A phenylalanine projects from a helix of the target, a type II toxin-antitoxin RelE/ParE family toxin from Planctomycetia, within a site that also takes in nearby strands and loops. The binder was an antibody Fv. All structures and binding effects here were inferred by computation, not observed.

Target: MKPARLHSLAQAEIVRAVAFYNDARAGLGDEFADEVEAAIARIERHPKAAPPDRNGYRKCVVGKRFPYAIFYYEYDAHVWVASVYHSSREPDAWTDRTPETGDSN

Starting Fv: VH: QVQLQQPGADLVRPGVSVKLSCKASGYTFTDAFMNWVKQRPGQGLEWIGMIDPALEVGRLSQKFKDKATLTVDKSSSTAYMQLSSPTSEDSAVYYCARASGSDYALAYWGQGTLVTVSA VL: DIVLTQSPASLTVSLGQRATISCRASKSLEENGLKELEWYQQKPGQPPKLLIYRVSNLASGIPARFSGSGSRTDFTLTINPVEADDVATYYCQQTLMIPFTFGGGTKLEIK

The predicted pose of the binder on its target:
Amino acid sequence: MKPARLHSLAQAEIVRAVAFYNDARAGLGDEFADEVEAAIARIERHPKAAPPDRNGYRKCVVGKRFPYAIFYYEYDAHVWVASVYHSSREPDAWTDRTPETGDSN
Amino acid sequence: QVQLQQPGADLVRPGVSVKLSCKASGYTFTDAFMNWVKQRPGQGLEWIGMIDPALEVGRLSQKFKDKATLTVDKSSSTAYMQLSSPTSEDSAVYYCARASGSDYALAYWGQGTLVTVSA
Amino acid sequence: DIVLTQSPASLTVSLGQRATISCRASKSLEENGLKELEWYQQKPGQPPKLLIYRVSNLASGIPARFSGSGSRTDFTLTINPVEADDVATYYCQQTLMIPFTFGGGTKLEIK
Repeated sequence: MKPARLHSLAQAEIVRAVAFYNDARAGLGDEFADEVEAAIARIERHPKAAPPDRNGYRKCVVGKRFPYAIFYYEYDAHVWVASVYHSSREPDAWTDRTPETGDSN
Repeated sequence: QVQLQQPGADLVRPGVSVKLSCKASGYTFTDAFMNWVKQRPGQGLEWIGMIDPALEVGRLSQKFKDKATLTVDKSSSTAYMQLSSPTSEDSAVYYCARASGSDYALAYWGQGTLVTVSA
Repeated sequence: DIVLTQSPASLTVSLGQRATISCRASKSLEENGLKELEWYQQKPGQPPKLLIYRVSNLASGIPARFSGSGSRTDFTLTINPVEADDVATYYCQQTLMIPFTFGGGTKLEIK
């Protein structure tokens, strides 16, 4: 089991998505937040279970009904979550994100 | 190879609702938000709203709350925008546009449908 | 709603010179490290085309003579050098807060 550490921009992406869904339908953003938490817990228990994506990252889908994925990298002592955003395979601005102080290794 | 296909024009009588279509191909339709943008002749761009096709929930600009309705048909990968009670102010080009994968930037656009509301 | 004010409304430059287009937001477009401003190019009879996303990231297939910069409320699109193909109207858009508003546009012409 490896603890997850989230890039600050990944945290901001979650907050924005929760707000979007709560404003679209009451309680829906809270359901999204629960699905993100469950997905992070699965990543922490089984860091190698999610399929590889690009550049050494893995992609864990956030529930079946939300078009979001968690993009993370496995280090020796923890997993680093670079982004929580669209599950698309298109070029992403998050691929140039680097670990924040203390998040590598 | 992402493509958003819109009819080129639609002639509309005042007060008669019209439903504009945007057929998507080249990606998994439910993986990205679909947006709608208005442009009156010779004028700038105006964001109408967006819809999450997976959950069929959307957000609208307040200006369009009682004017526009966003829907999708997942089985045909088609997004729709219905304009209710059209007036001459609704005569414009209407674009559908898909957000890019990691942000809300509108990387893919349809060719637009010119809606003309006759007098 | 966040208002985006573009200046100038129109701009005439010579081929090979630098064009600078300003977009000013009515509130900061930076929240929790997210920077949410895009630039689009639109030619007559065509849909808009994404040039720059998240302030300074060049969209796929866009030449490097286009660049974006800025922070908080003040943003700039720079075209250097200007080429004949750049005759168009340019729009900024913020995607921080719904509704995702556009600027009023800047028309670029070549003299």

Binder residues are marked HC (heavy chain) or LC (light chain) and numbered sequentially along each chain; unmarked residues are the target's. Initially, HC Phe33 and HC Met50 rested on that phenylalanine, Phe20. CDR-H2 covered Tyr21 and the Arg65–Pro67 loop, CDR-H3 reached Tyr85 and Glu90, and the LC met the helix around Arg16.

## Mutant 1

HC D31M, HC L55F and LC Y53V likely left binding on par with the starting design. In CDR-H1, HC Met31 added contact with Pro67 and a backbone hydrogen bond to His86. In CDR-H2, HC Phe55 traded Tyr21 for Leu28, and HC Val57 also lost Tyr21, so gains and losses may have cancelled. Neither framework residue at LC 53 engaged the target.

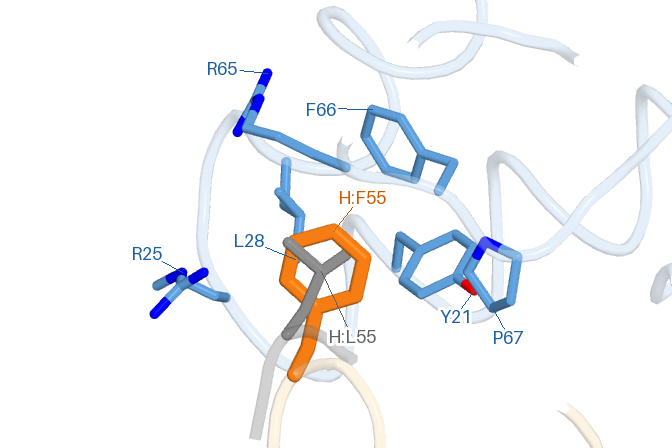
HC L55F near Tyr21, Leu28 and Phe66, with the old side chain gray, the new one orange and target residues blue. In every panel, a dashed line is a polar contact in that particular model; the text follows the consensus of the predictions, so the two can differ.

## Mutant 2

HC D31N, HC L55Y and HC Y104R did not alter the predicted association. HC Asn31 made a backbone hydrogen bond to His86, and HC Tyr55 exchanged Tyr21 for Leu28 while hydrogen bonding with Arg25 and Arg65. In CDR-H3, HC Arg104 still lay against Arg16, but repulsion between the like charges may have offset those gains.

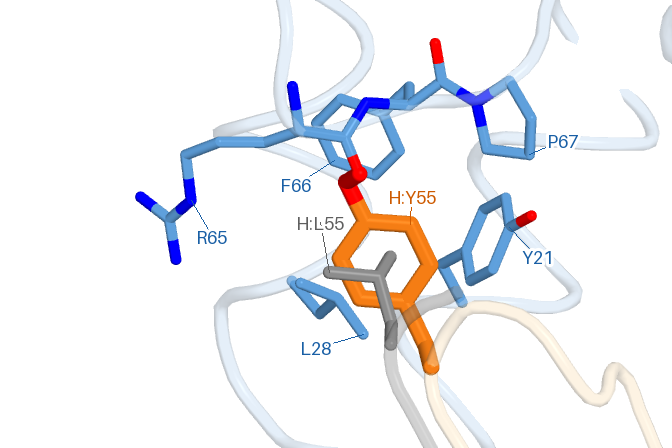
HC L55Y near Tyr21, Leu28, Arg65 and Phe66.

## Mutant 3

With HC S100T, HC S102N and HC Y108H, all in CDR-H3, estimated affinity stayed close to that of the starting design, which remained the working design. HC Thr100 only grazed Glu90, HC Asn102 replaced side-on contact with Tyr85 with a backbone hydrogen bond, and HC His108 reproduced the tyrosine's hydrogen bond to Glu90.

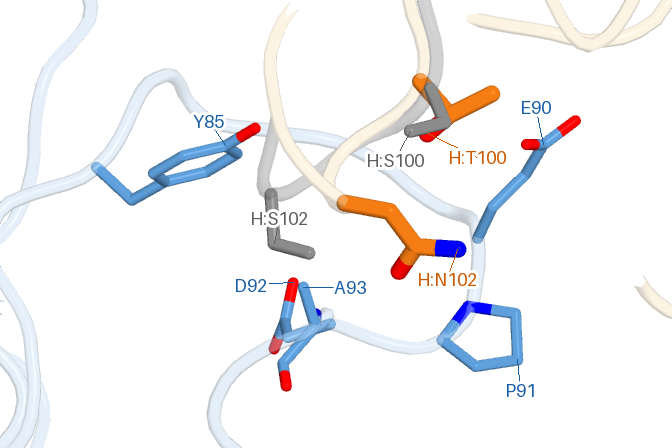
HC S102N and HC S100T near Tyr85, Glu90 and Asp92, with the old binder laid onto the new pose.

## Mutant 4

The predicted effect of HC D52E, HC D103S and LC G33L was an improvement, and all three were carried forward. Longer by one methylene, HC Glu52 kept the hydrogen bond to Tyr21 while nestling against Phe20, Tyr21 and Pro67. In CDR-L1, LC Leu33 reached Ser8. The added burial plausibly outweighed the backbone bond to Tyr85 lost at HC 103.

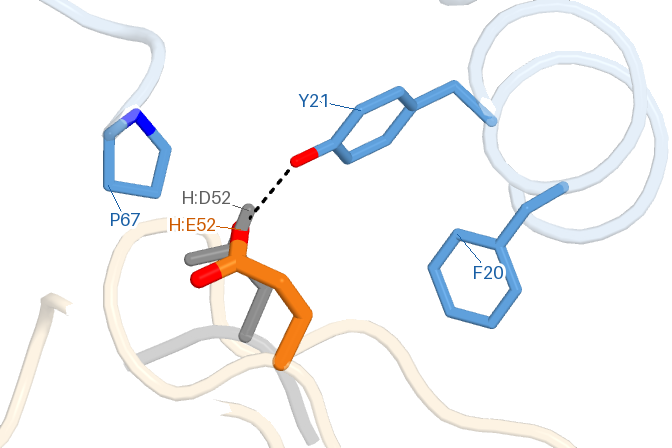
HC D52E beside Phe20, Tyr21 and Pro67.

## Mutant 5

On this prediction, HC F33G, HC S100V and HC Y104F would make binding much weaker. No reliable pose emerged, so the new contacts were unknown. Glycine removed the ring that had touched Phe20 and His86, a plausible cause, though the changes near Glu90 and Arg16 could have contributed.

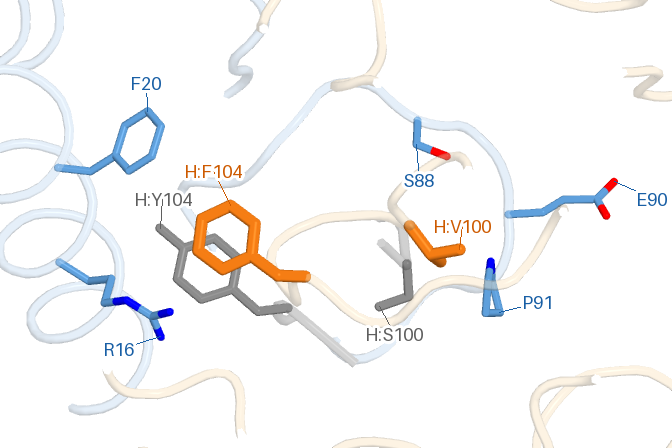
HC S100V and HC Y104F with Arg16, Phe20 and Glu90.

## Mutant 6

Predicted affinity went down with HC F33Y, HC G101R and LC R54W. The complex could not be modelled with confidence. An extra hydroxyl beside Phe20, or an arginine where glycine had skirted Tyr85 and Glu90, may have crowded the interface. Removing LC Arg54's like-charge pairing with Arg97 did not rescue the combination.

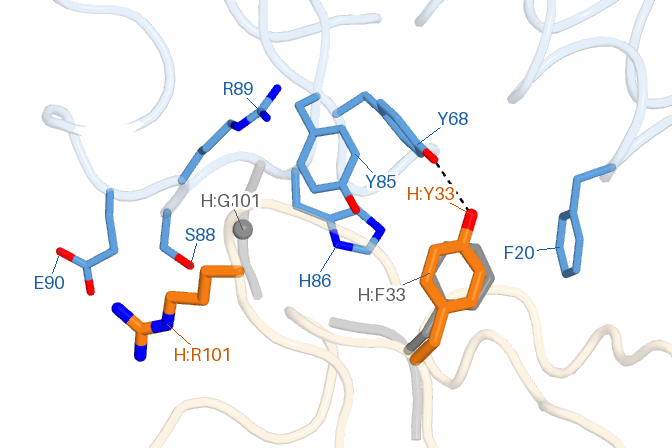
HC G101R and HC F33Y with Phe20, Tyr85, His86 and Glu90.

## Mutant 7

HC A54L and HC V57W likely gave a far looser binder, and its placement was uncertain. HC Ala54 had sat against Pro67, and HC Val57 among Phe20, Tyr21, Ala24 and Leu28. Both changes added bulk where there was probably little room.

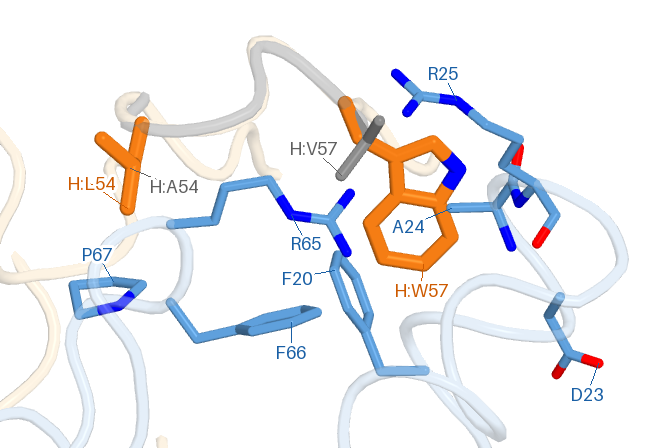
HC V57W and HC A54L near Phe20, Ala24 and Pro67, with the mutant laid onto the earlier design's pose.

## Mutant 8

HC L55I, HC S100T and LC Y53F weakened the predicted association and left the pose in doubt. HC S100T had been tolerated in mutant 3, and LC Tyr53 only brushed Ala93. Suspicion therefore fell on isoleucine, whose branching next to the backbone might fit poorly against Tyr21 and Phe66.

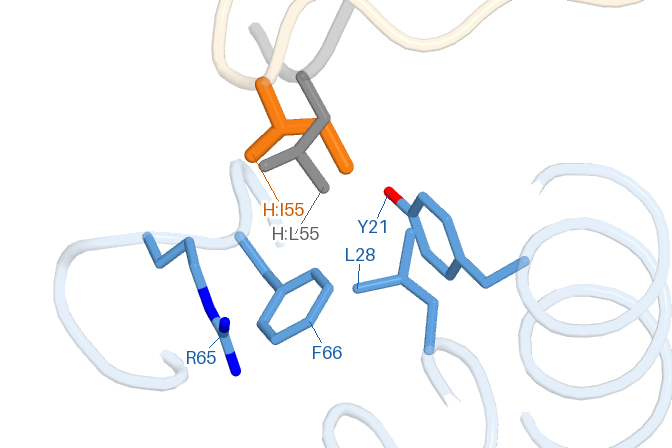
HC L55I near Tyr21, Arg65 and Phe66.

## Mutant 9

With HC A99E and LC T95Q, estimated affinity was higher, and this became the working design. HC Glu99 hydrogen bonded to Tyr85, where alanine had made no steady contact. In CDR-L3, LC Gln95 added a side-chain hydrogen bond to Arg16 alongside the existing backbone one. Elsewhere, HC Asp31, HC Gly101 and HC Ser102 gained bonds to Ser88, Glu90 and Asp92 respectively, while HC Arg98 and HC Tyr108 lost theirs to Glu90.

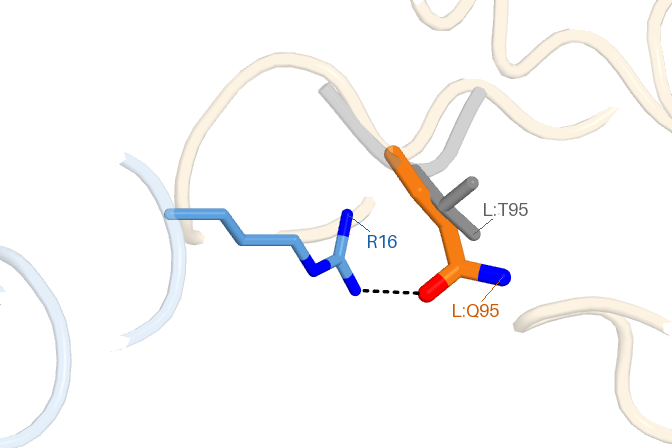
LC T95Q beside Arg16.

## Mutant 10

The computed effect of HC G58T and HC E99S was a reduction in binding. HC Thr58, like the glycine, was peripheral. HC Ser99 lost Tyr85, presumably being too short, which supported a role for the glutamate. HC Arg98 regained its salt bridge with Glu90, but HC Arg59 lost its own with Asp23.

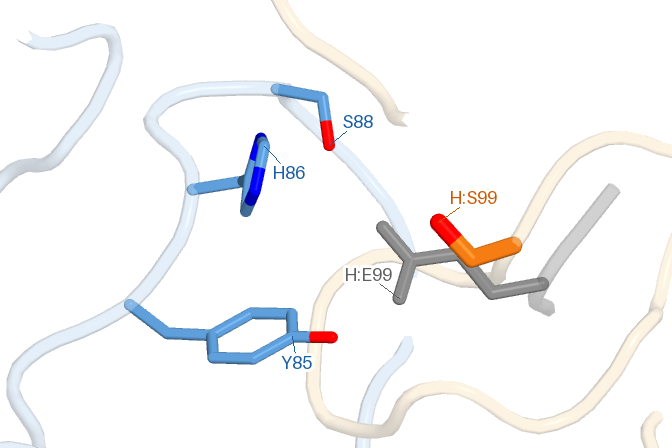
HC E99S near Tyr85, His86 and Ser88.

## Mutant 11

By prediction, HC L55W, HC E99W and HC S102Q would make binding weaker. HC Trp55 reached Leu28 and Arg65 but left Tyr21. HC Trp99 leaned on His86 instead of bonding to Tyr85, and HC Gln102 touched Ala93 instead of bonding to Asp92. Larger side chains apparently did not compensate for these specific polar contacts.

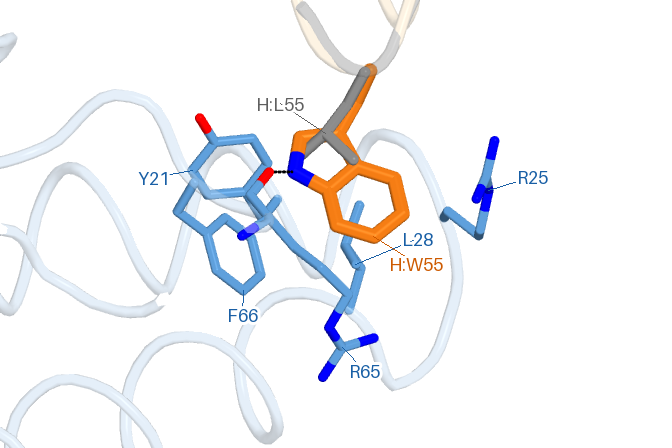
HC L55W near Tyr21, Leu28, Arg65 and Phe66.

## Mutant 12

Predicted affinity went up with HC G58F, HC R59M and LC L96M, which joined the working design. HC Met59 stayed against Phe20 and Asp23, giving up the salt bridge and contact with Ala24. HC Phe58 was marginal and LC Met96 made no steady contact, so the changed residues' contacts did not explain the gain. Indirect effects may have helped: HC Glu99 bonded to His86, and LC Phe100 met Arg16.

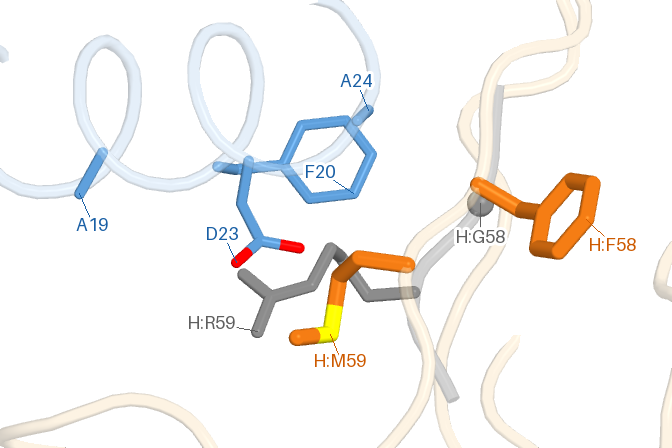
HC R59M and HC G58F near Phe20, Asp23 and Ala24.

## Mutant 13

HC F58V, HC S103V and HC Y104W likely loosened binding greatly, yielding no trustworthy pose. In the working design, HC Ser103 had a backbone bond to Tyr85 and HC Tyr104 touched both Arg16 and Tyr85. Bulkier residues may have disturbed that arrangement; HC 58 had offered little direct contact to lose.

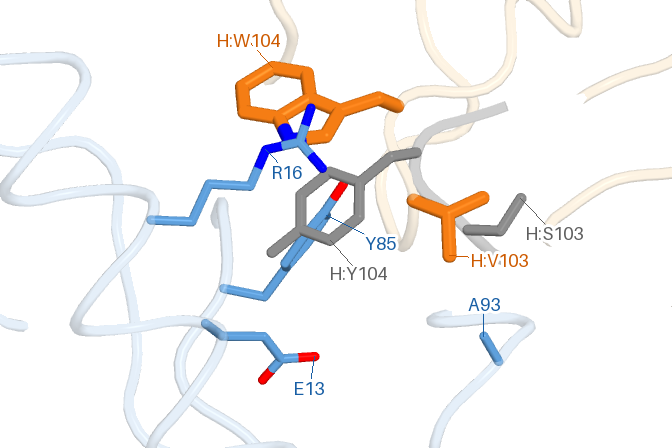
HC Y104W and HC S103V near Arg16 and Tyr85.

## Mutant 14

HC D31P, HC L55K and LC F100S weakened the modelled association. HC Pro31 kept the backbone bond to His86 but not the one to Ser88, and HC Lys55 brought positive charge close to Arg25. LC Ser100 lost the ring's contact with Arg16, and LC Gln95's side-chain bond to that arginine also disappeared. Any of these could have mattered.

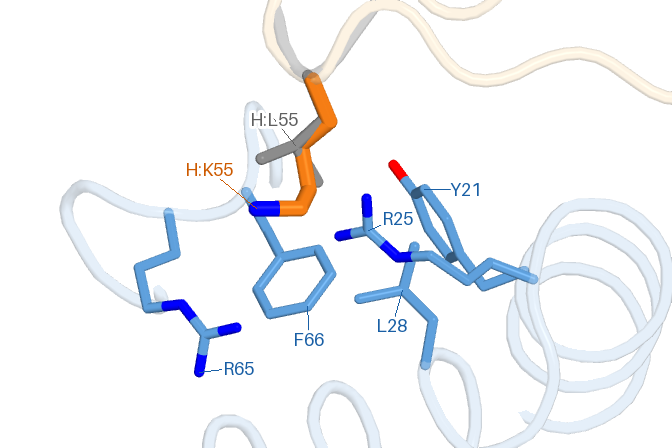
HC L55K near Tyr21, Arg25 and Phe66.

## Mutant 15

With HC L55E, HC E99N and LC N32R, estimated affinity was far lower, and no dependable structure resulted. The changes put a charge against Tyr21 and Phe66, shortened the side chain bonded to Tyr85 and His86, and placed an arginine near Ala12 on a helix already carrying Arg16. Their effects could not be separated.

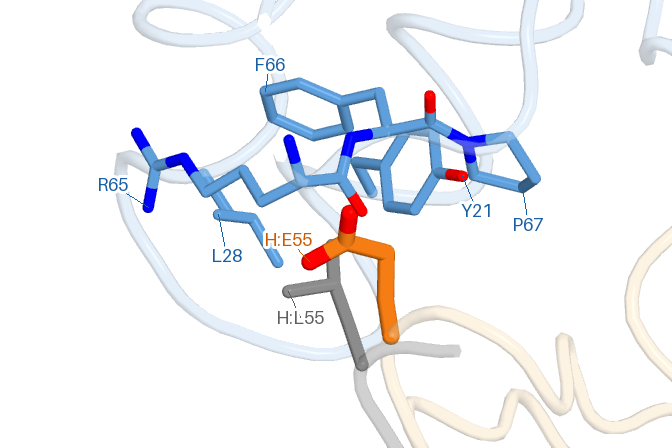
HC L55E near Tyr21, Arg65 and Phe66, with the mutant laid onto the earlier design's pose.

## Mutant 16

The predicted effect of HC A32S, HC G101N and LC I98P was an improvement, and the working design took all three. HC Asn101 kept the backbone-to-backbone bond with Glu90 and added close contact with it, the clearest gain. HC Ser32 only skimmed His86, LC Pro98 gave up Phe20, and bonds to Ser88 and His86 were lost elsewhere, so contacts explained the outcome only partly.

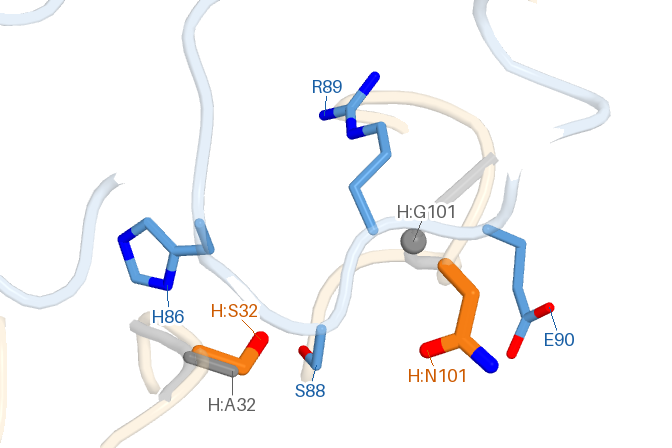
HC G101N and HC A32S near His86, Ser88 and Glu90.

## Mutant 17

On this prediction, HC S32Y, HC L55E and HC S102M would make binding weaker. HC Tyr32 bonded to the Ser88 backbone, and HC Glu55 formed salt bridges with Arg25 and Arg65 but left Tyr21. HC Met102 spread along Glu90 to Ala93 and gained a backbone bond to Arg89, losing the bond to Asp92. The new polar contacts may not have repaid the cost of shedding water.

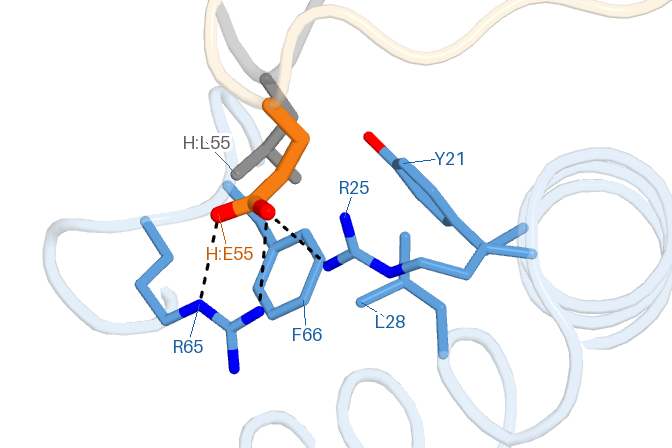
HC L55E near Tyr21, Arg25, Arg65 and Phe66.

## The resulting design

The best design was mutant 16, which also carried the changes of mutants 4, 9 and 12. It was predicted to bind far better than the start, with a confidently modelled interface.

Final Fv: VH: QVQLQQPGADLVRPGVSVKLSCKASGYTFTDSFMNWVKQRPGQGLEWIGMIEPALEVFMLSQKFKDKATLTVDKSSSTAYMQLSSPTSEDSAVYYCARESNSSYALAYWGQGTLVTVSA VL: DIVLTQSPASLTVSLGQRATISCRASKSLEENLLKELEWYQQKPGQPPKLLIYRVSNLASGIPARFSGSGSRTDFTLTINPVEADDVATYYCQQQMMPPFTFGGGTKLEIK

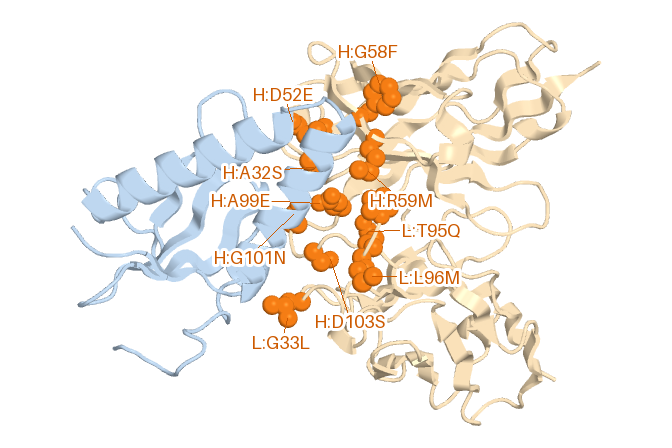
The final complex, with the target pale blue, the binder pale orange and side chains that differ from the start as orange spheres.

## What the predictions favored

Changes always came in groups, so preferences at single positions remained inferences. Around Phe20, Tyr21 and Pro67, the predictions favored a snug, largely nonpolar surface: HC Phe33, HC Met50, HC Ala54, HC Leu55, HC Val57 and HC Met59, with HC Glu52 long enough both to pack and to bond to Tyr21. No mutant replacing HC Leu55 improved, although those with phenylalanine or tyrosine held level.

From Tyr85 to Asp92, they favored well-placed hydrogen bonds: HC Glu99 to Tyr85, HC Asp31 through the backbone to His86, HC Asn101 through the backbone to Glu90, and the small HC Ser102 to Asp92. Arg16 was best served by the rings of HC Tyr104 and LC Phe100 and the amide of LC Gln95, while LC Leu33 and LC Leu34 covered Ser8 and Ala12.

The predictions argued against replacing HC Phe33 or HC Glu99, adding bulk at HC 54 and 57 or at HC 103 and 104 together, and putting either charge at HC 55. Salt bridges were a poor guide: predicted binding rose as those to Glu90 and Asp23 were lost, and fell when new ones formed with Arg25 and Arg65.